Scientist: Which surface does this nanobody cover on its target, a Trm112 family protein from Actinomycetes?

Target: MVVGLDPQLMEILACPCPQHGKLSSGTAANPEADALTCATCGRSFPVVDGIPVLLLTEALPGTGPEPDQVDGGPGRRREPGSG

Starting nanobody: EVQLLESGGGLVQAGDSLRLSCAASGRIDSNYLMGWFRQAPGKEREFVAAILWGVGNTYYADSVKGRFTISRDNAKNTVYLQMNSLKPEDTAIYYCAALRLERYPSGRYSIGGAYWGQGTQVTVSS

Predicted starting complex, target first:
């Protein structure tokens, strides 16, 4: 089972990225993966025990924004843009 | 800090009903999604149903829609799962979970953590 969450529950969830993007089931490479992917930042998050792990530090390796834009600091958007 | 105790499981026949209860100790507020998950032998734990503690909206896995109903009693700090028209494929250990939410200005949420109960066995024989 990819992700068994109710679609309406999926709609109230948001990515922890600065844009709080909408989440979709699966990954770009595998729509059947047990993960959720942010439509805005591209990060994918694992689903563990049926629960999406929506923490930036837990995003799947190789997913998300440009390598020089990965969090760890630059996501401190107290200035221009959200990002 | 949140402890969960499930009860109400048992052995029943296909077509029967059961009601599970999950009593929470500790503070449950509007920032929690309370829910039921289940795990059959040899399978991964899967979502069954959830309820937003504050507003009371409910959510269900497709496999249980129309047969299971989740509800809550705020005064008793308790979540219920009414399971009707049970099938052998509903056989599993059922876990109560309390998912702590992080609310964003948009009104949507991320999930910051989870507390689990010990589980209660439901067995449905044909």

Colleague: A largely hydrophobic patch, formed by the target's short helix carrying Leu9 and Ile12, the loop through Ala14 and His20, and another loop from Asp49 to Leu54. Numbering is sequential along each chain, not an antibody scheme. The structures are modelled, so every effect on binding is a prediction rather than a measurement.

Scientist: In the binder's CDR3, take Pro105 to Leu and Tyr109 to Pro. Pro105 grazes target His20, while Tyr109 rests on target Ile12 and forms backbone hydrogen bonds with Ile12 and Ala14. How would you classify this design?

Colleague: As strongly affinity-reducing in the prediction, with no reliable pose. Proline lacks a backbone NH and may disrupt that pairing, though Leu105 could contribute.

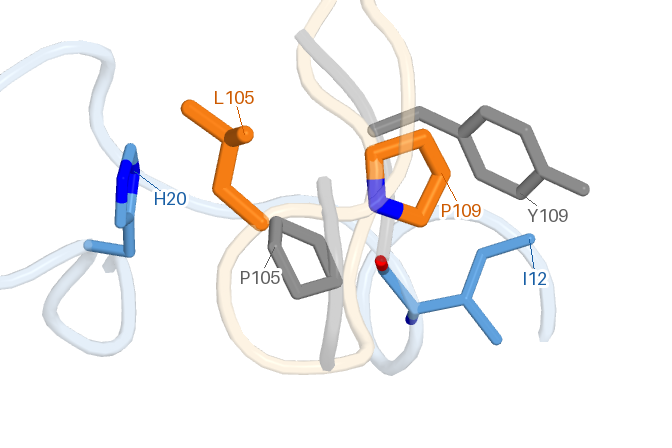
Pro105 to Leu and Tyr109 to Pro near Ile12 and His20, with old side chains gray, new ones orange and target residues blue. In every panel, a dashed line is a polar contact in that particular model; only those that persist from model to model count as bonds in the text.

Scientist: Do Leu33 to Val and Tyr59 to Val compromise recognition? Leu33 touches target Leu9, and Tyr59 covers target Asp6, Gln8, Leu9 and Ile12.

Colleague: Yes, predicted recognition suffers badly, and the binder's placement becomes uncertain. The shorter side chains may fall short of the helix.

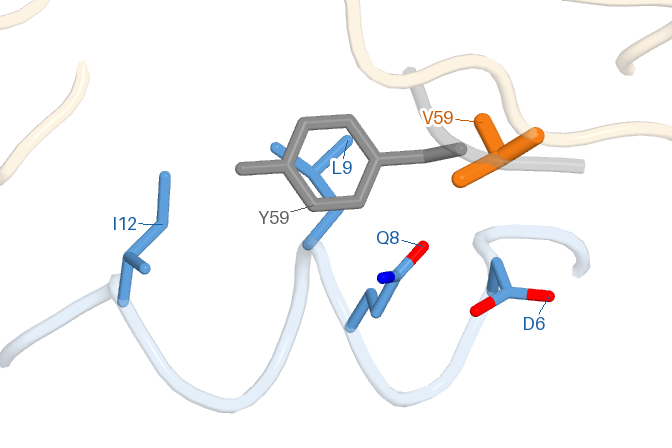
Tyr59 to Val beside target Asp6, Gln8, Leu9 and Ile12.

Scientist: Ser110 lies against target Leu54. Is Ser110 to Ala an upgrade?

Colleague: Yes, a predicted upgrade, and it becomes the parent, the best design so far and the base for further substitutions. Alanine keeps the contact, and shedding a hydroxyl probably suits the nonpolar leucine.

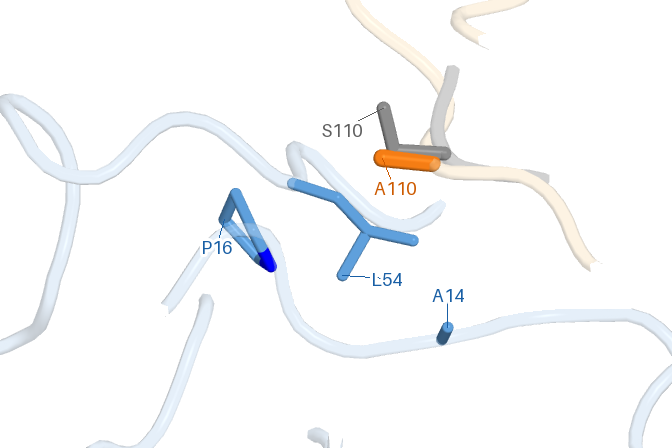
Ser110 to Ala with target Ala14, Pro16 and Leu54.

Scientist: How do Pro105 to Ser and Arg108 to Val affect the bound state? Pro105 brushes target His20. Arg108 contacts target Ile12 and Ala14 and hydrogen-bonds to the Leu13 and His20 backbone.

Colleague: It is predicted to be stabilised, and both carry forward. Ser105 makes no lasting contact, while Val108 keeps the packing without the hydrogen bonds. A compact nonpolar group may suffice there, or serine may relax the loop. Their effects can't be separated.

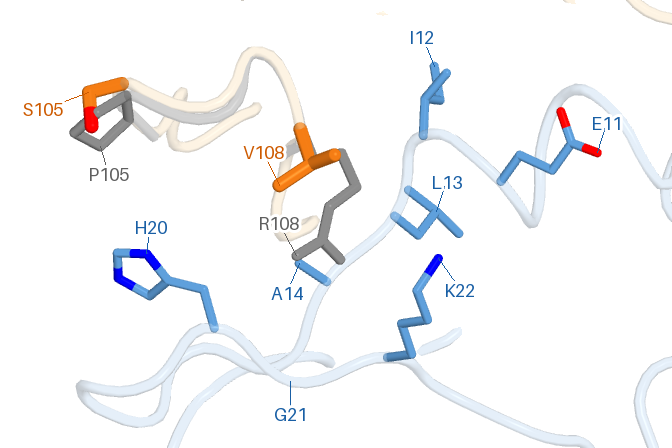
Pro105 to Ser and Arg108 to Val near target Ile12, Leu13, Ala14 and His20.

Scientist: Would Tyr59 to Phe, Leu99 to Met and Tyr109 to Trp loosen the hold? The tyrosines meet the target helix, and Leu99 touches target Ile51.

Colleague: Yes, the modelled hold loosens sharply, leaving no dependable pose. Even conservative substitutions may upset a close fit when combined.

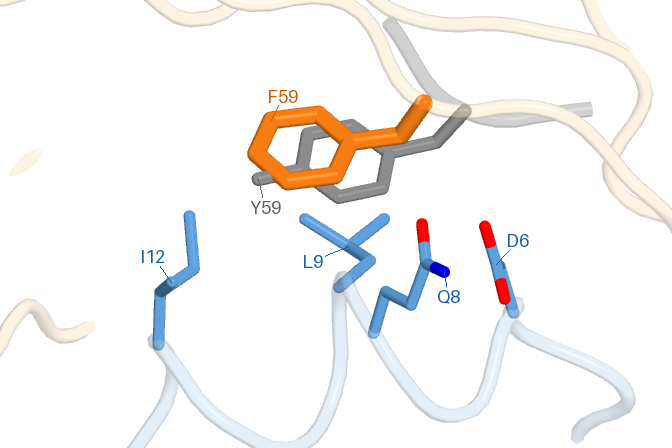
Tyr59 to Phe beside target Asp6, Gln8, Leu9 and Ile12.

Scientist: Classify Tyr59 to Phe with Tyr104 to Asp and Val108 to Thr. Tyr59 covers the helix, Tyr104 touches target Ala14 and His20, and Val108 touches target Ile12 and Ala14.

Colleague: Strongly affinity-reducing, by prediction, with no settled pose. Aspartate and threonine may be too polar for that patch.

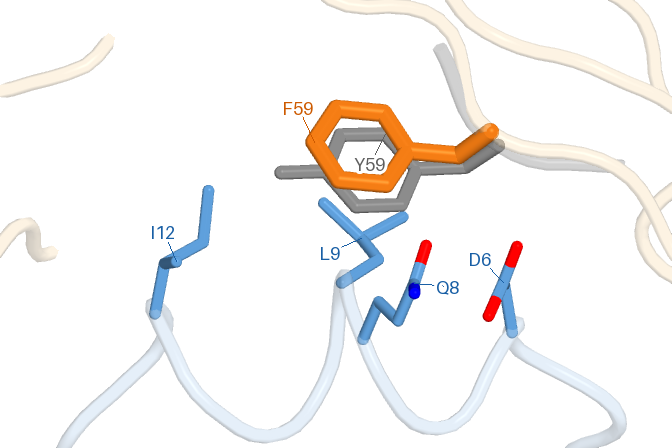
Tyr59 to Phe against target Asp6, Gln8, Leu9 and Ile12.

Scientist: Ser106 has no steady target contact. Does Ser106 to Asn compromise recognition?

Colleague: No, predicted recognition is essentially unaffected, and the parent stays. Asparagine doesn't engage the target either, which probably explains it.

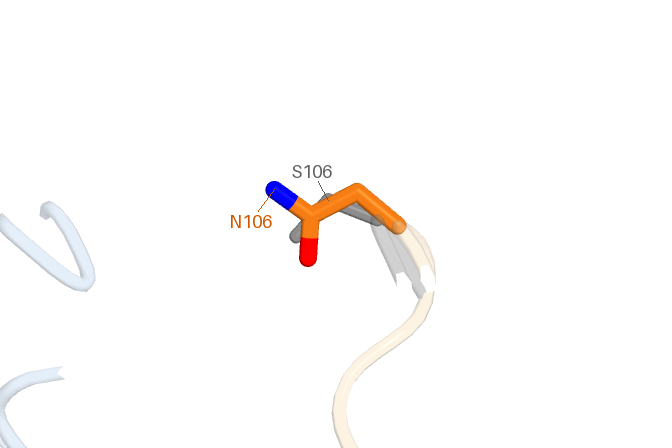
Ser106 to Asn, with no target residue near enough to draw.

Scientist: Is Tyr59 to Phe with Tyr104 to Arg an upgrade? Those rings meet the target's helix and its Ala14 and His20, respectively.

Colleague: No, a steep predicted downgrade, without a trustworthy pose. Phe59 recurs in these losses, so the hydroxyl may matter, but that substitution never appears alone.

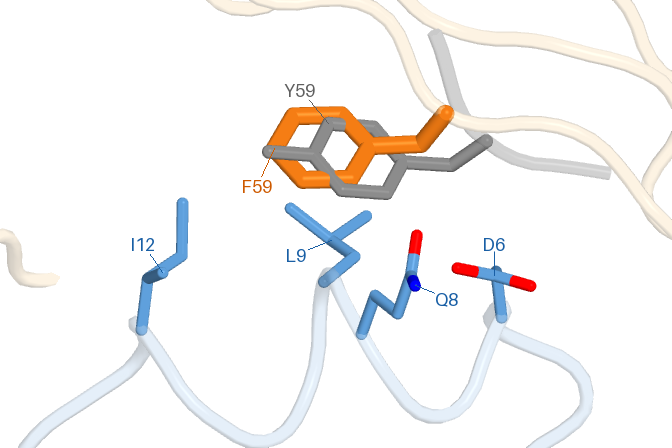
Tyr59 to Phe near target Asp6, Gln8, Leu9 and Ile12.

Scientist: Characterise Leu99 to Ile, Tyr109 to Arg and Gly112 to Ala. The originals touch target Ile51, pair with target Ile12 and Ala14, and graze target Leu55, respectively.

Colleague: The modelled bound state is greatly destabilised, and no clear pose emerges. Charge beside Ile12 is one possible cause.

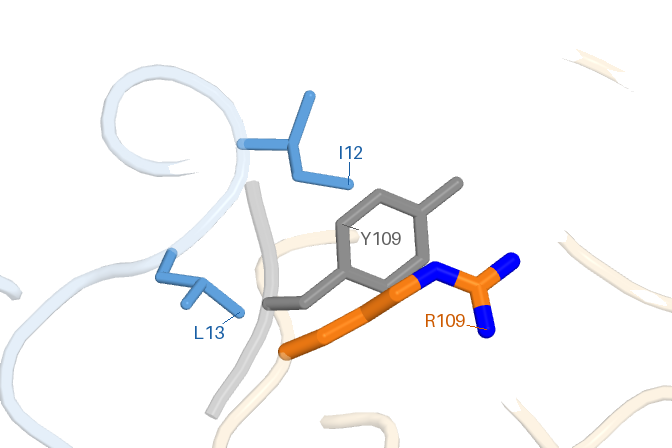
Tyr109 to Arg near target Ile12 and Leu13.

Scientist: Would Thr58 to Lys, Tyr104 to His and Tyr109 to Asp loosen the hold? Thr58 has no regular contact, while the tyrosines meet target Ile12, Ala14 and His20 between them.

Colleague: Yes, it is expected to loosen greatly, and placement is unreliable. Smaller, more polar side chains probably pack less well than those rings.

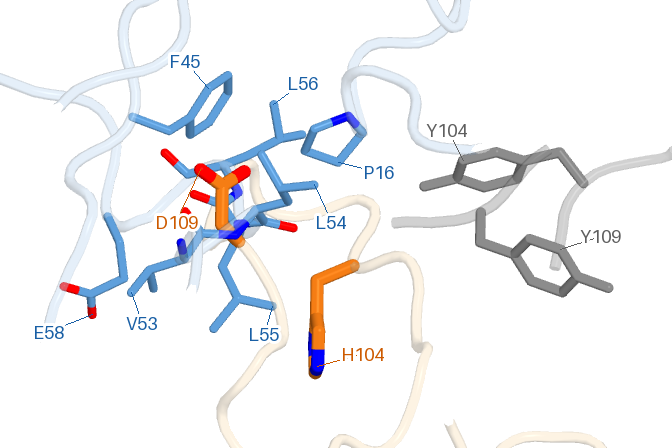
Tyr104 to His and Tyr109 to Asp, laid onto the parent's pose, with target Pro16, Val53, Leu54 and Leu55.

Scientist: Classify Val108 to Ile, Tyr109 to Arg and Ile111 to Thr. The first two sit at target Ile12 and Ala14. Ile111 touches target Leu13 and Pro52 and pairs with the Leu54 backbone.

Colleague: Predicted to be strongly affinity-reducing, with no convincing pose. Arginine and threonine bring polarity to hydrophobic contacts, which may be costly.

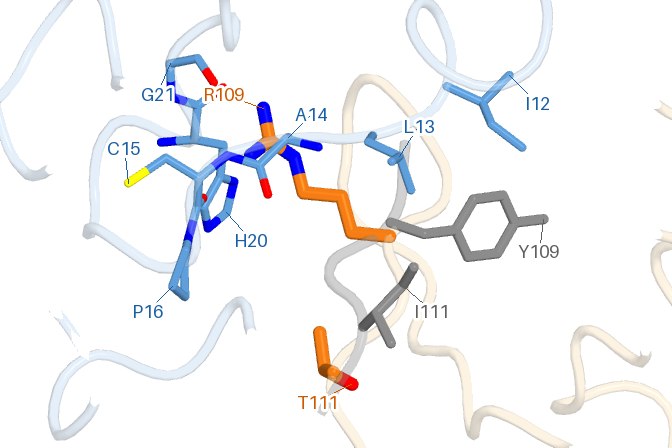
Tyr109 to Arg and Ile111 to Thr near target Ile12, Leu13 and Ala14.

Scientist: Does Leu99 to Ile alone, at the contact with target Ile51, compromise recognition?

Colleague: Yes, predicted recognition is compromised. Ile99 still reaches Ile51, but target Leu54 loses both its packing with binder Ala110 and its backbone bond to binder Ile111. Branching nearer the backbone may shift CDR3.

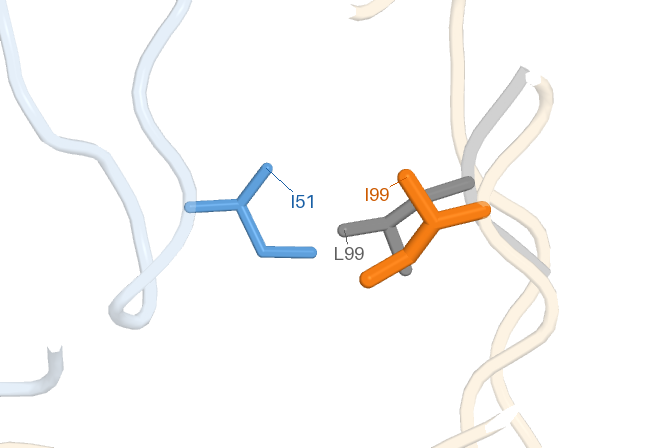
Leu99 to Ile beside target Ile51.

Scientist: Is Tyr109 to Trp with Ile111 to Met an upgrade? The originals pair with the target backbone and pack against its Ile12, Leu13 and Pro52.

Colleague: No, a large predicted downgrade, with the pose unresolved. Both remain hydrophobic, so shape may matter too.

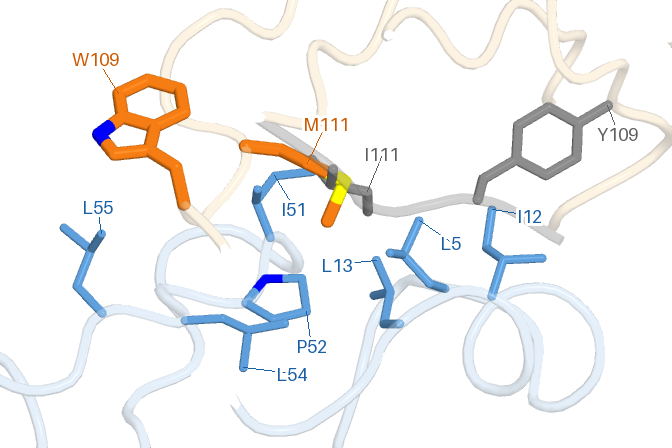
Tyr109 to Trp and Ile111 to Met near target Ile12, Leu13, Pro52 and Leu54.

Scientist: Val108 rests on target Ile12 and Ala14. What does Val108 to Tyr do to the bound state?

Colleague: It is heavily destabilised in the model, although tyrosine also reaches target Glu11 and Leu13. Elsewhere, binder Phe37 meets target Leu5, and binder Asp62 approaches the like-charged target Asp6. The rigid ring may push the binder into a poorer position.

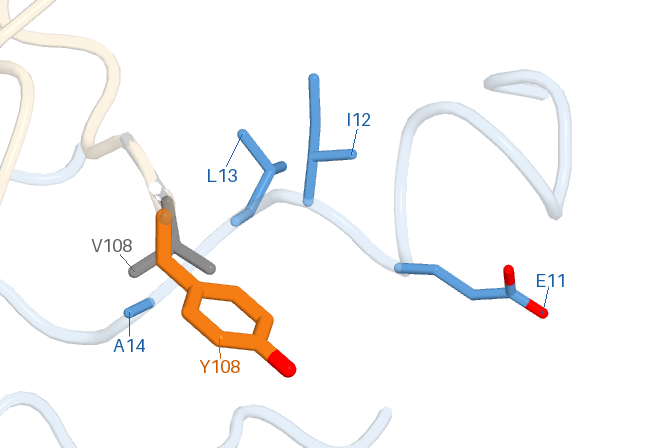
Val108 to Tyr with target Glu11, Ile12, Leu13 and Ala14.

Scientist: Would Ser106 to Asn, Gly112 to Thr and Ala114 to Lys loosen the hold? Ser106 has no steady contact, Gly112 skims target Leu55, and Ala114 skims target Ile51.

Colleague: No, they are predicted to tighten it, giving a new parent. Thr112 packs against Leu55, while Lys114 lies along target Ile51 and Val53 and hydrogen-bonds to the Val48 backbone. Asn106 still makes no lasting contact and was neutral alone, so the other two probably supply the gain by extending the interface.

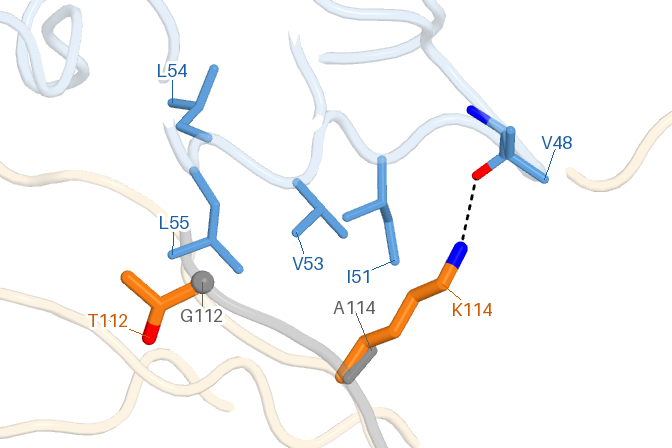
Gly112 to Thr and Ala114 to Lys with target Val48, Ile51, Val53 and Leu55.

Scientist: Classify Tyr59 to Val with Leu99 to Glu. Tyr59 now covers target Gln8, Leu9 and Ile12, and Leu99 touches target Ile51.

Colleague: Strongly affinity-reducing in the model, with no credible pose. Losing the ring and putting a charge against isoleucine could both hurt.

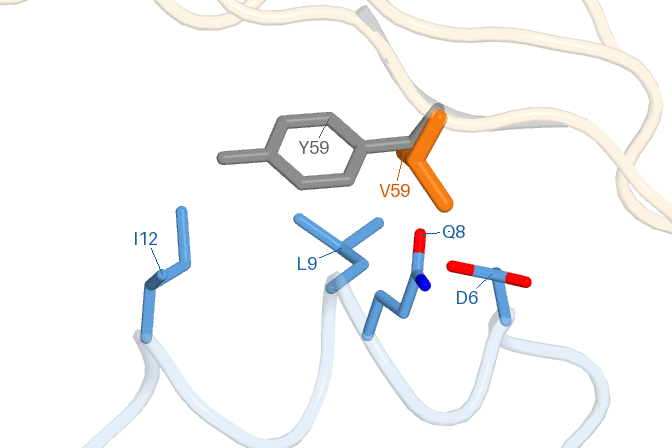
Tyr59 to Val, laid onto the parent's pose, near target Asp6, Gln8, Leu9 and Ile12.

Scientist: Leu33 contacts target Leu9. Does Leu33 to Tyr compromise recognition?

Colleague: Yes, severely, by prediction. Tyr33 keeps that contact, but binder Phe47 and Tyr59 lose theirs with Leu9, suggesting that the ring crowds them out. A new bond from binder Lys114 to the target's Ile51 backbone doesn't compensate.

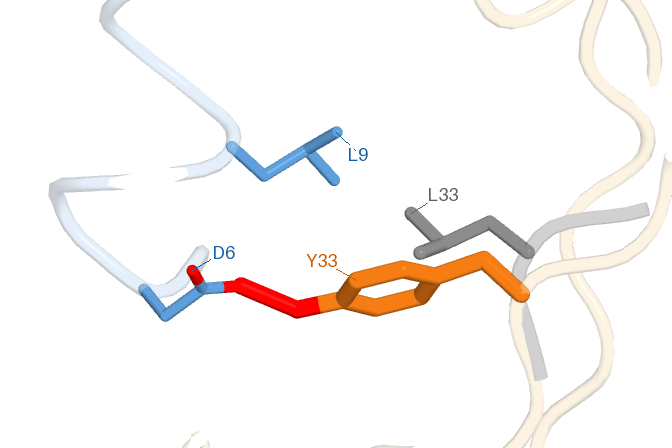
Leu33 to Tyr near target Asp6 and Leu9.

Scientist: Is Tyr59 to Leu with Ile111 to Leu an upgrade? Tyr59 covers the helix, while Ile111 touches target Leu13, Ile51 and Pro52 and pairs with Leu54.

Colleague: No, a major predicted downgrade, lacking a reliable pose. Leucine may fail to reproduce either shape.

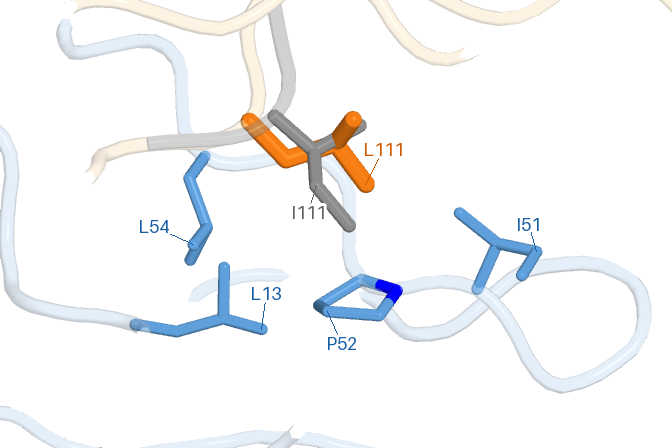
Ile111 to Leu among target Leu13, Ile51, Pro52 and Leu54.

Scientist: Characterise Leu33 to Phe, Tyr104 to Gln and Val108 to Met. The originals touch the target at Leu9, at Ala14 and His20, and at Ile12 and Ala14, respectively.

Colleague: The computed bound state is greatly destabilised. Phe33 adds target Ile12 and Met108 adds Leu13, but Gln104 loses Ala14. Binder Ser105 and Asn106 gain His20, while Tyr59 loses Ile12 and Lys114 loses Val53. The new contacts seem to displace better ones.

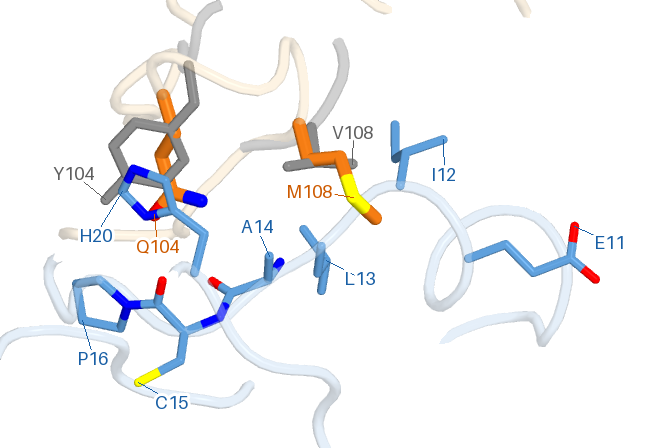
Tyr104 to Gln and Val108 to Met near target Ile12, Leu13, Ala14 and His20.

Scientist: Which design comes out best overall?

Colleague: The one combining Pro105 to Ser, Ser106 to Asn, Arg108 to Val, Ser110 to Ala, Gly112 to Thr and Ala114 to Lys. It is predicted to bind far better than the start, with a confidently modelled interface.

Final nanobody: EVQLLESGGGLVQAGDSLRLSCAASGRIDSNYLMGWFRQAPGKEREFVAAILWGVGNTYYADSVKGRFTISRDNAKNTVYLQMNSLKPEDTAIYYCAALRLERYSNGVYAITGKYWGQGTQVTVSS

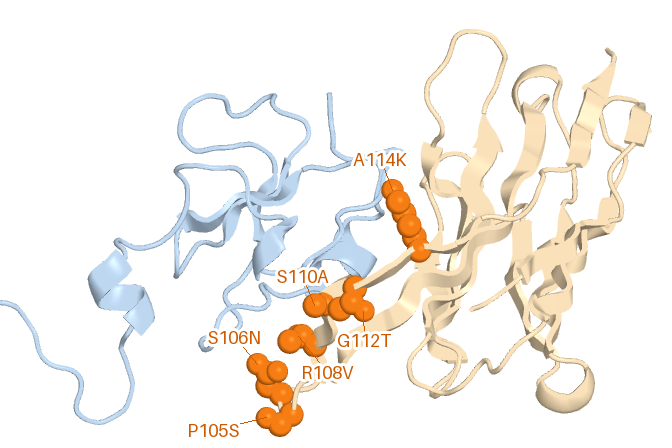
The final complex, with target pale blue, binder pale orange and side chains that differ from the start as orange spheres.

Scientist: So what does this target want from a binder?

Colleague: The predictions favor close hydrophobic packing, anchored by backbone bonds from binder Tyr109 to target Ile12 and Ala14, and from binder Ile111 to target Leu54. Binder Leu33, Phe47 and Tyr59 cover the helix, while Phe37, Leu99 and Trp116 meet target Ile51. Keep Tyr59, Tyr104, Tyr109 and Ile111, although their replacements only appear in combinations.

They also favor compact nonpolar side chains at binder positions 108 and 110, with Thr112 and Lys114 together reaching along the target's Val48 to Leu55 stretch. Avoid rings at binder positions 33 and 108, isoleucine at 99 and, less certainly, charge in the hydrophobic centre. Extra contacts appear to help only when the existing fit survives.